# Fitting a nanobody to gluconokinase

How can a binder grip a surface where oily side chains lie beside charged groups and exposed backbone? That is the problem posed by this site on gluconokinase from Actinomycetota.

Target sequence: MPVVIVVMGATGTGKSTLAAALATSLAWEFQEGDDLHPASNIAKMAAGEALSDDDREPWLDRISAWIETRLQTQLPAVITCSALKRQYRDRLAAAGVAFVHLNPDRETIANRLAQRTGHFMDASLLESQLELLEPLASDEVGLVVDGNEQTGPLAASVIGRLGLTVKR

Starting nanobody: QVQLQESGGGLVQAGGSLRLSCAASGSSLYSYITGWYRQAPGKQRELVAVIFGDTIYVADSVKGRFTISRDNAKNTVYLQMDSLRPEDTAVYYCNALPADFYSARYWGQGTQVTVSS

Predicted structure:
Amino acid sequence: MPVVIVVMGATGTGKSTLAAALATSLAWEFQEGDDLHPASNIAKMAAGEALSDDDREPWLDRISAWIETRLQTQLPAVITCSALKRQYRDRLAAAGVAFVHLNPDRETIANRLAQRTGHFMDASLLESQLELLEPLASDEVGLVVDGNEQTGPLAASVIGRLGLTVKR
Amino acid sequence: QVQLQESGGGLVQAGGSLRLSCAASGSSLYSYITGWYRQAPGKQRELVAVIFGDTIYVADSVKGRFTISRDNAKNTVYLQMDSLRPEDTAVYYCNALPADFYSARYWGQGTQVTVSS
């Protein structure tokens, strides 16, 4: 059974909402992976630049260290991380870690982003994220879940499929 | 939806101070990368300072002179500008970028800062 759940997926998939619901239902700690970005990454994104793999290294190091602390102390938690490429997931993977890939279709992602911004998101920005996505391989520990479903039933499904028990 | 309103610009002599304010409505700025950008005549807009959660970045050109802060209760981000120089003359813009990094940014209308020698 996992000790750490990594909720992953492209921008606009609802990762934080699902992760928070999972953490609440399990009585586990919740961590936003984006909060672990170094200041230099925040500055680069603020300048309108995409992060390179070199930029992601120190961020992934921080996430990996945070996960390792949870595994060593057996204090279970849920963390968000887009983790779109296999190489990023390999940095985070360990015994006791499971990935949950929140995978709504493109129309659902576009609608959610438009609601948040009040304008339709540029399709090229969404498409570039989806082109980076490398699906979970059969040798990776994790689940792909239908991101078109409501959060409550979706969280219950994830908990059941991971063999975990609600602690409310 | 975030709407941003800048204030606090004006004319100041070199060595002086100004405090810019960016008041937001619609959503809490805590979860946005929020900060200040400036554009001098004939130059590209450049990043001055941003705050995201508890993380702060200040551009090297103004480090030690400019300080960014946020008041969560007022949903307002401030730029304290000290030891102003004529080269700080620019239109200063507030901007909020949702944390997902790919959504549209929200810009204020800008406030002019003019530093006379």

All structures and binding changes here are computed predictions, not laboratory measurements. Residues are numbered sequentially along each chain, not by an antibody scheme. Each variant is compared with its parent, the best design so far.

## 1. What does tyrosine in place of Arg105 do?

The binder's Arg105, in the CDR3 loop, hydrogen-bonds to the backbone of target Ala46. With tyrosine, predicted affinity decreases sharply, so arginine stays. No reliable binding arrangement emerges, but a rigid ring may be unable to reproduce arginine's flexible reach to the backbone.

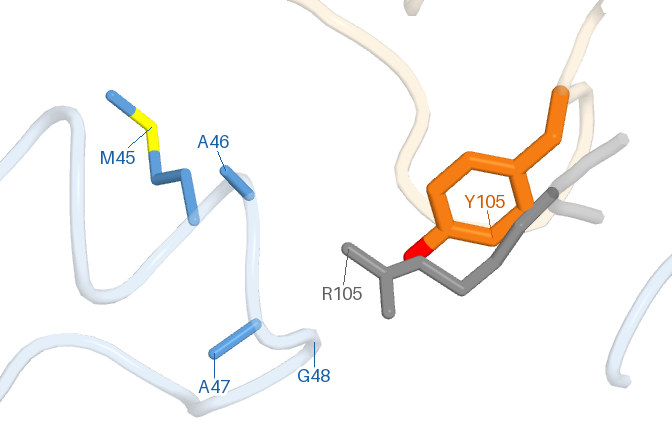
Tyrosine (new, orange) in place of Arg105 (old, gray), with target Met45, Ala46, Ala47 and Gly48 in blue. In every panel, a dashed line is a polar contact in that particular model; some don't hold up in repeat predictions, and the text doesn't count them.

## 2. How does valine fare in place of Thr55?

Thr55, in the binder's CDR2, lies against target Ala39. Predicted affinity is lower with valine, and threonine is kept. The modelled complex is too uncertain to read. Since the two side chains are nearly the same shape, the missing hydroxyl is a likely cause.

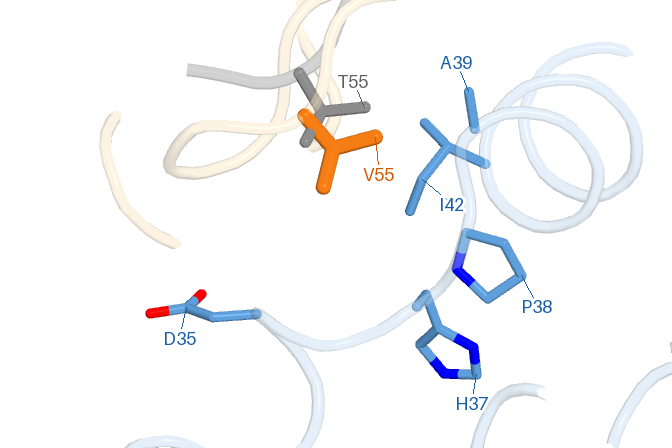
Valine in place of Thr55, near target Asp35, Ala39 and Ile42.

## 3. What happens with lysine in place of Tyr57?

The binder's Tyr57, also in CDR2, rests against target Ala43. The variant is predicted to bind much more weakly and is dropped. Its placement is uncertain, though a charged, flexible lysine plausibly covers a small nonpolar patch less well than a flat ring.

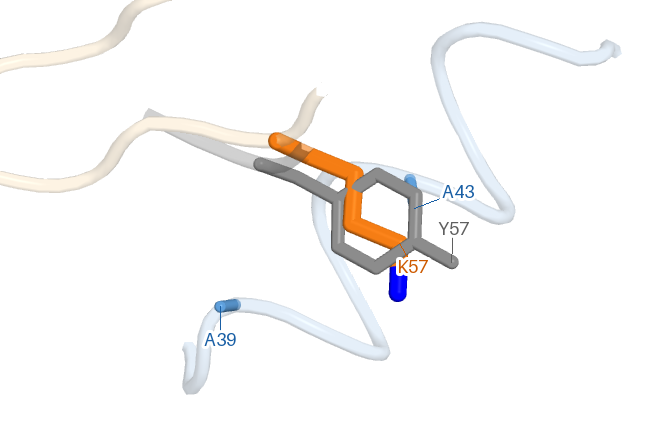
Lysine in place of Tyr57, with target Ala39 and Ala43.

## 4. What comes of leucine in place of Phe101?

Phe101, in the binder's CDR3, contacts target Met45. Predicted affinity increases, and the leucine variant becomes the parent. Leu101 has no consistent partner at this stage, and binder Tyr102 loses its contacts with target Thr11 and Gln129. These changes do not explain the gain.

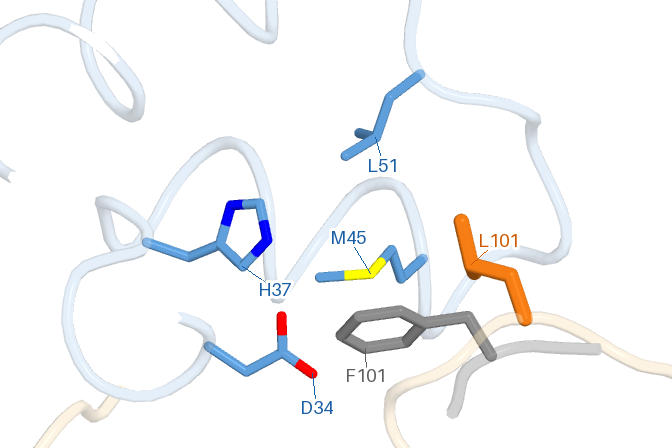
Leucine in place of Phe101, with target Asp34, His37, Met45 and Leu51.

## 5. How does tyrosine do in place of Phe52?

The binder's Phe52, in CDR2, sits against target Asp34 and Ile42. Predicted affinity is far lower with tyrosine, so the parent stands. The ring touches the same residues, but binder Arg105 loses a hydrogen bond to the backbone of target Met45. Making room for the added hydroxyl may shift the binder.

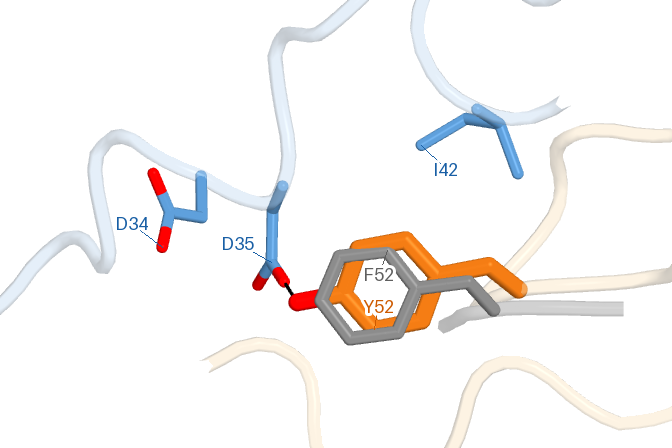
Tyrosine in place of Phe52, beside target Asp34, Asp35 and Ile42.

## 6. What follows from phenylalanine in place of Ala104?

Ala104, in the binder's CDR3, touches target Thr117. This variant is predicted to bind more tightly, and the mutation is carried forward. Phe104 reaches both Thr117 and His119 on the target, while binder Tyr102 gains a contact with target Ala50 and a hydrogen bond to the backbone of Leu51. The ring probably covers surface that a methyl cannot, and may help seat the loop.

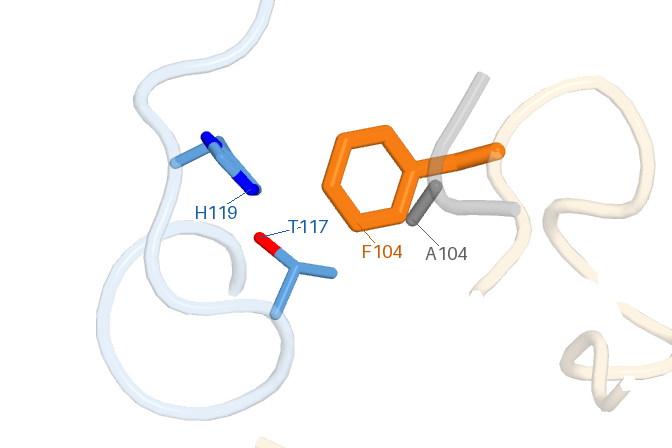
Phenylalanine in place of Ala104, with target Thr117 and His119.

## 7. What does leucine in place of Ala99 change?

The binder's Ala99, in the same loop, meets target Asp34. Predicted affinity decreases, so alanine remains. Leu99 touches Asp34 and also target Met45, but binder Tyr102 loses both its Met45 contact and its bond to the Leu51 backbone. Leucine appears to win its new contact by displacing a useful neighbour.

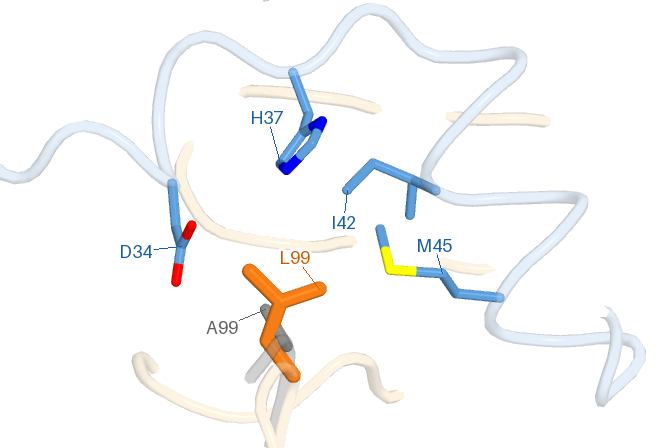
Leucine in place of Ala99, with target Asp34, His37, Ile42 and Met45.

## 8. What is the effect of histidine in place of Tyr102?

Binder Tyr102 now lies against target Met45 and Ala50 and hydrogen-bonds to the Leu51 backbone. The histidine variant is predicted to bind more weakly and is set aside. His102 only grazes Met45, suggesting that the smaller ring cannot both cover the patch and reach the backbone.

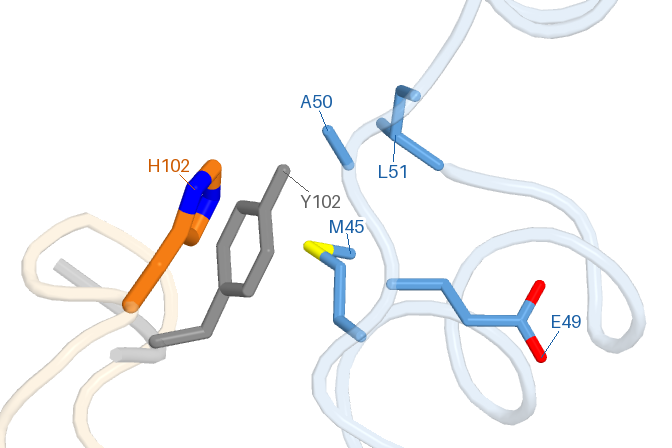
Histidine in place of Tyr102, with target Met45, Ala50 and Leu51.

## 9. What about lysine in place of Tyr102?

The same binder tyrosine, with its contacts to target Met45, Ala50 and Leu51, is exchanged for a long, positively charged side chain. Predicted affinity decreases steeply, and tyrosine stays. Lys102 merely brushes target Gly48, Glu49 and Ala50, while binder Gln1 picks up a contact with target Thr117. A charge near Glu49 seems a poor substitute for the ring and its hydroxyl.

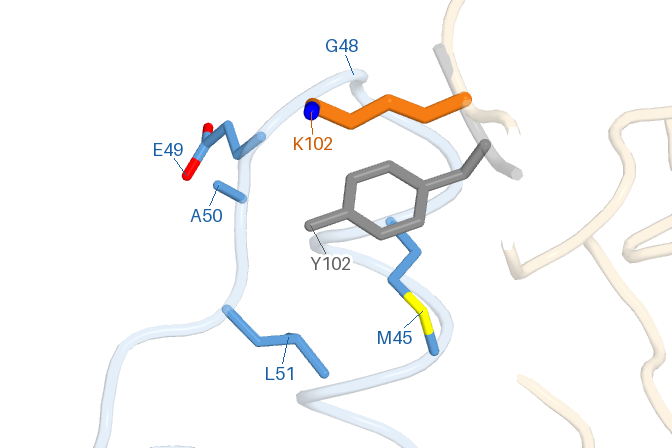
Lysine in place of Tyr102, with target Met45, Gly48, Glu49, Ala50 and Leu51.

## 10. How does tryptophan fare in place of Asp100?

Asp100, in the binder's CDR3, nestles against target Thr11, hydrogen-bonds to it through both backbone and side chain, and forms a salt bridge with target Arg116. With tryptophan, predicted affinity is much lower, so aspartate is retained. Trp100 touches both residues but makes none of those polar bonds, and binder Tyr102 loses its bond to target Leu51. Bulk apparently cannot replace matched charges and hydrogen bonds here.

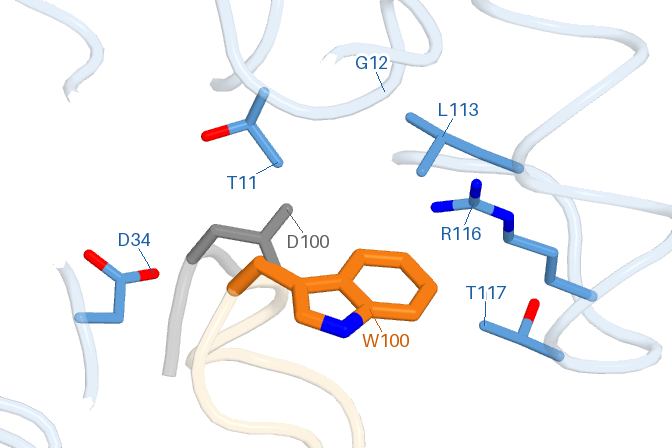
Tryptophan in place of Asp100, with target Thr11, Gly12, Leu113 and Arg116.

## 11. What happens with tryptophan in place of Phe52?

Binder Phe52 contacts target Asp34 and Ile42 through a single ring. The double-ringed variant is predicted to bind far more weakly and is discarded. It yields no trustworthy model of the complex. Taken with the tyrosine result, this suggests little room for anything larger than phenylalanine.

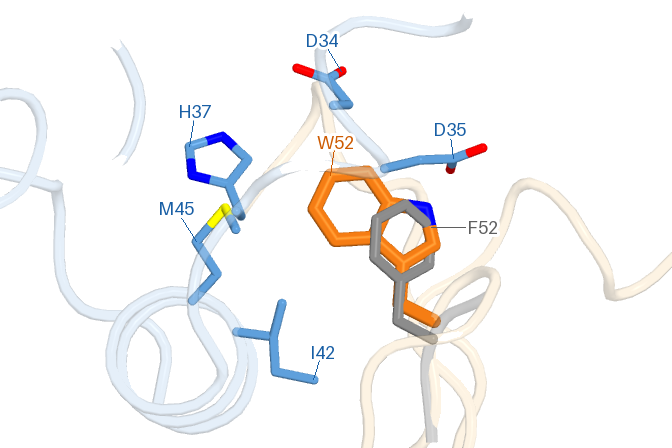
Tryptophan in place of Phe52, with target Asp34, His37, Ile42 and Met45.

## 12. What does serine in place of Gly53 do?

Gly53, in the binder's CDR2, makes no lasting contact with the target. Predicted affinity is higher with serine, which joins Leu101 and Phe104 in the parent. Ser53 rests against target Asp35. A small side chain may fill a gap there, and may also steady a loop that glycine leaves flexible.

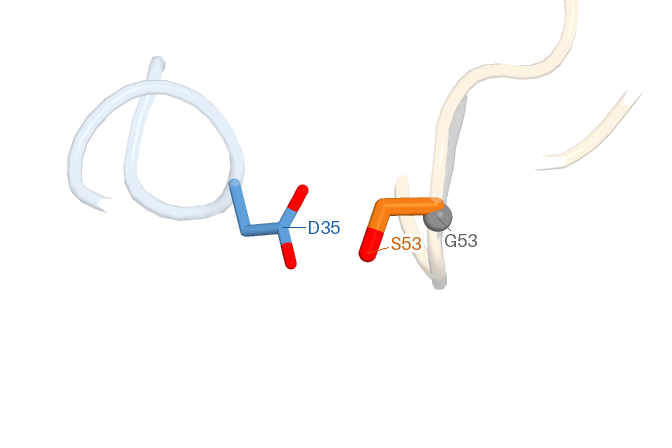
Serine in place of Gly53, beside target Asp35.

## 13. What comes of isoleucine in place of Thr55?

The binder's Thr55 still touches target Ala39. Predicted affinity decreases with isoleucine, leaving the parent unchanged. Ile55 spreads across target Asp35, His37, Ala39 and Ile42, but binder Leu97 loses target Ala46, and binder Tyr102 loses its bond to target Leu51. As with valine, the absent hydroxyl may matter, and the extra bulk may also nudge the binder out of position.

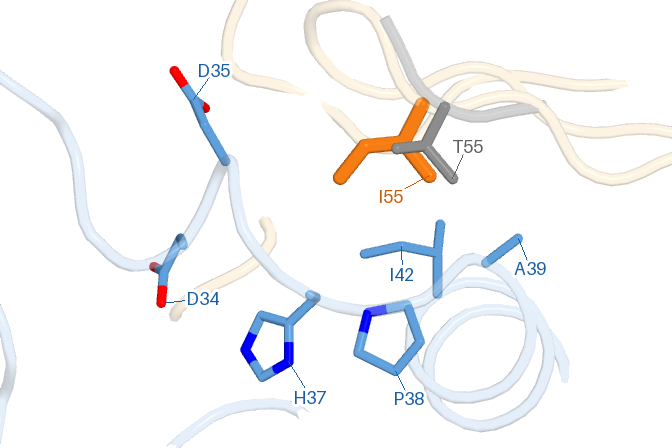
Isoleucine in place of Thr55, with target Asp35, His37, Ala39 and Ile42.

## 14. How does leucine do in place of Thr55?

This mutation replaces the binder threonine beside target Ala39 with a side chain that branches farther from the backbone. Predicted affinity is far lower, and threonine is kept. No dependable placement is found. All three replacements remove the hydroxyl, and leucine also gives up branching at the beta carbon, which may account for its larger penalty.

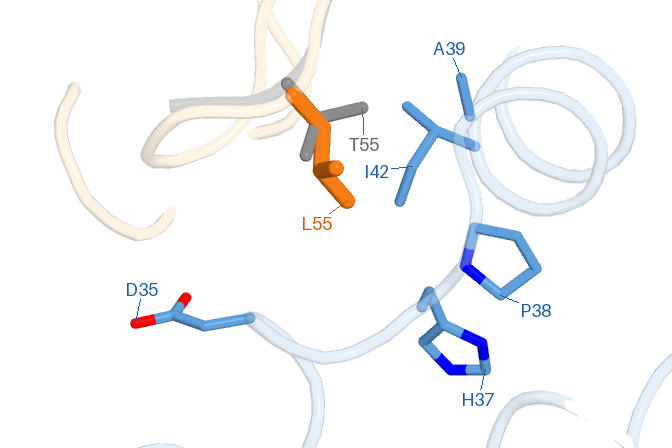
Leucine in place of Thr55, near target Asp35, Pro38, Ala39 and Ile42.

## 15. What is the effect of valine in place of Ser53?

The binder's Ser53 lies against target Asp35. Predicted affinity is about the same with valine, so the parent keeps serine. Val53 also touches Asp35, and binder Phe52 gains a contact with that residue. The advantage over glycine therefore seems to come from having a small side chain, with or without a hydroxyl.

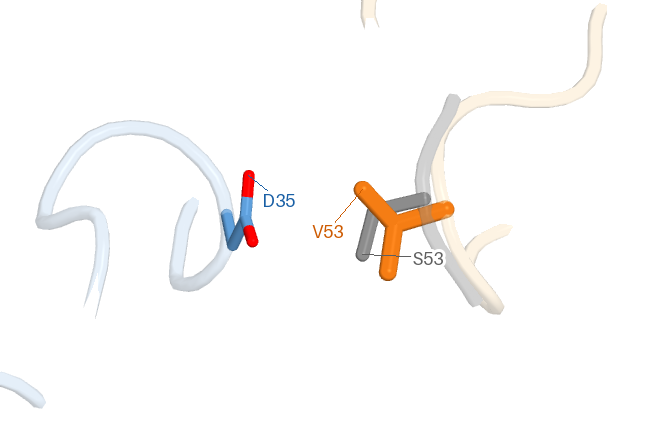
Valine in place of Ser53, beside target Asp35.

## Which design comes out best?

The best design carries serine in place of Gly53, leucine in place of Phe101 and phenylalanine in place of Ala104. Its predicted affinity is far higher than the starting nanobody's, and its interface is modelled with confidence. In this complex, binder Leu101 touches target Met121.

Final nanobody: QVQLQESGGGLVQAGGSLRLSCAASGSSLYSYITGWYRQAPGKQRELVAVIFSDTIYVADSVKGRFTISRDNAKNTVYLQMDSLRPEDTAVYYCNALPADLYSFRYWGQGTQVTVSS

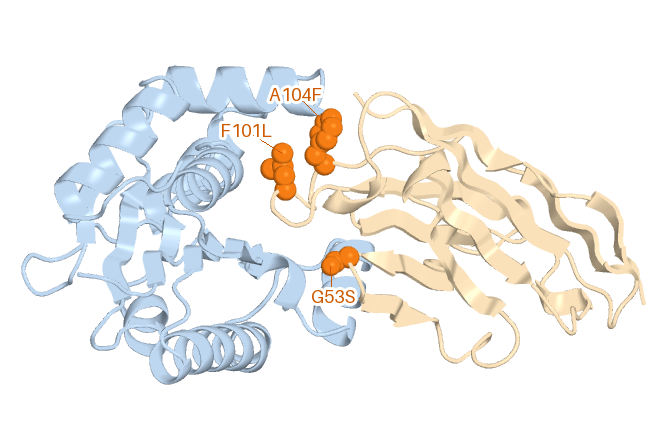
The whole final complex, with the target pale blue, the binder pale orange and the mutated side chains as orange spheres.

## What does this target want from a binder?

The predictions favor nonpolar cover for the target's helical stretch from Ile42 to Ala46, supplied by binder Ile33, Leu47, Val50, Phe52, Tyr57 and Leu97. Around it they favor well-placed polar groups: binder Asp100 pairs with target Thr11 and Arg116, while binder Tyr37, Arg105 and Tyr102 bond to the target backbone.

On the binder, they also favor phenylalanine at 104 against target Thr117 and His119, leucine over phenylalanine at 101, a small side chain at 53 beside target Asp35, and threonine at 55.

The predictions argue against enlarging binder Phe52 or Ala99, putting an oily side chain at 55, replacing Tyr57 with lysine, or giving up the polar bonds of Asp100, Tyr102 and Arg105. Extra local contact is a poor trade when it costs a hydrogen bond to the target backbone elsewhere.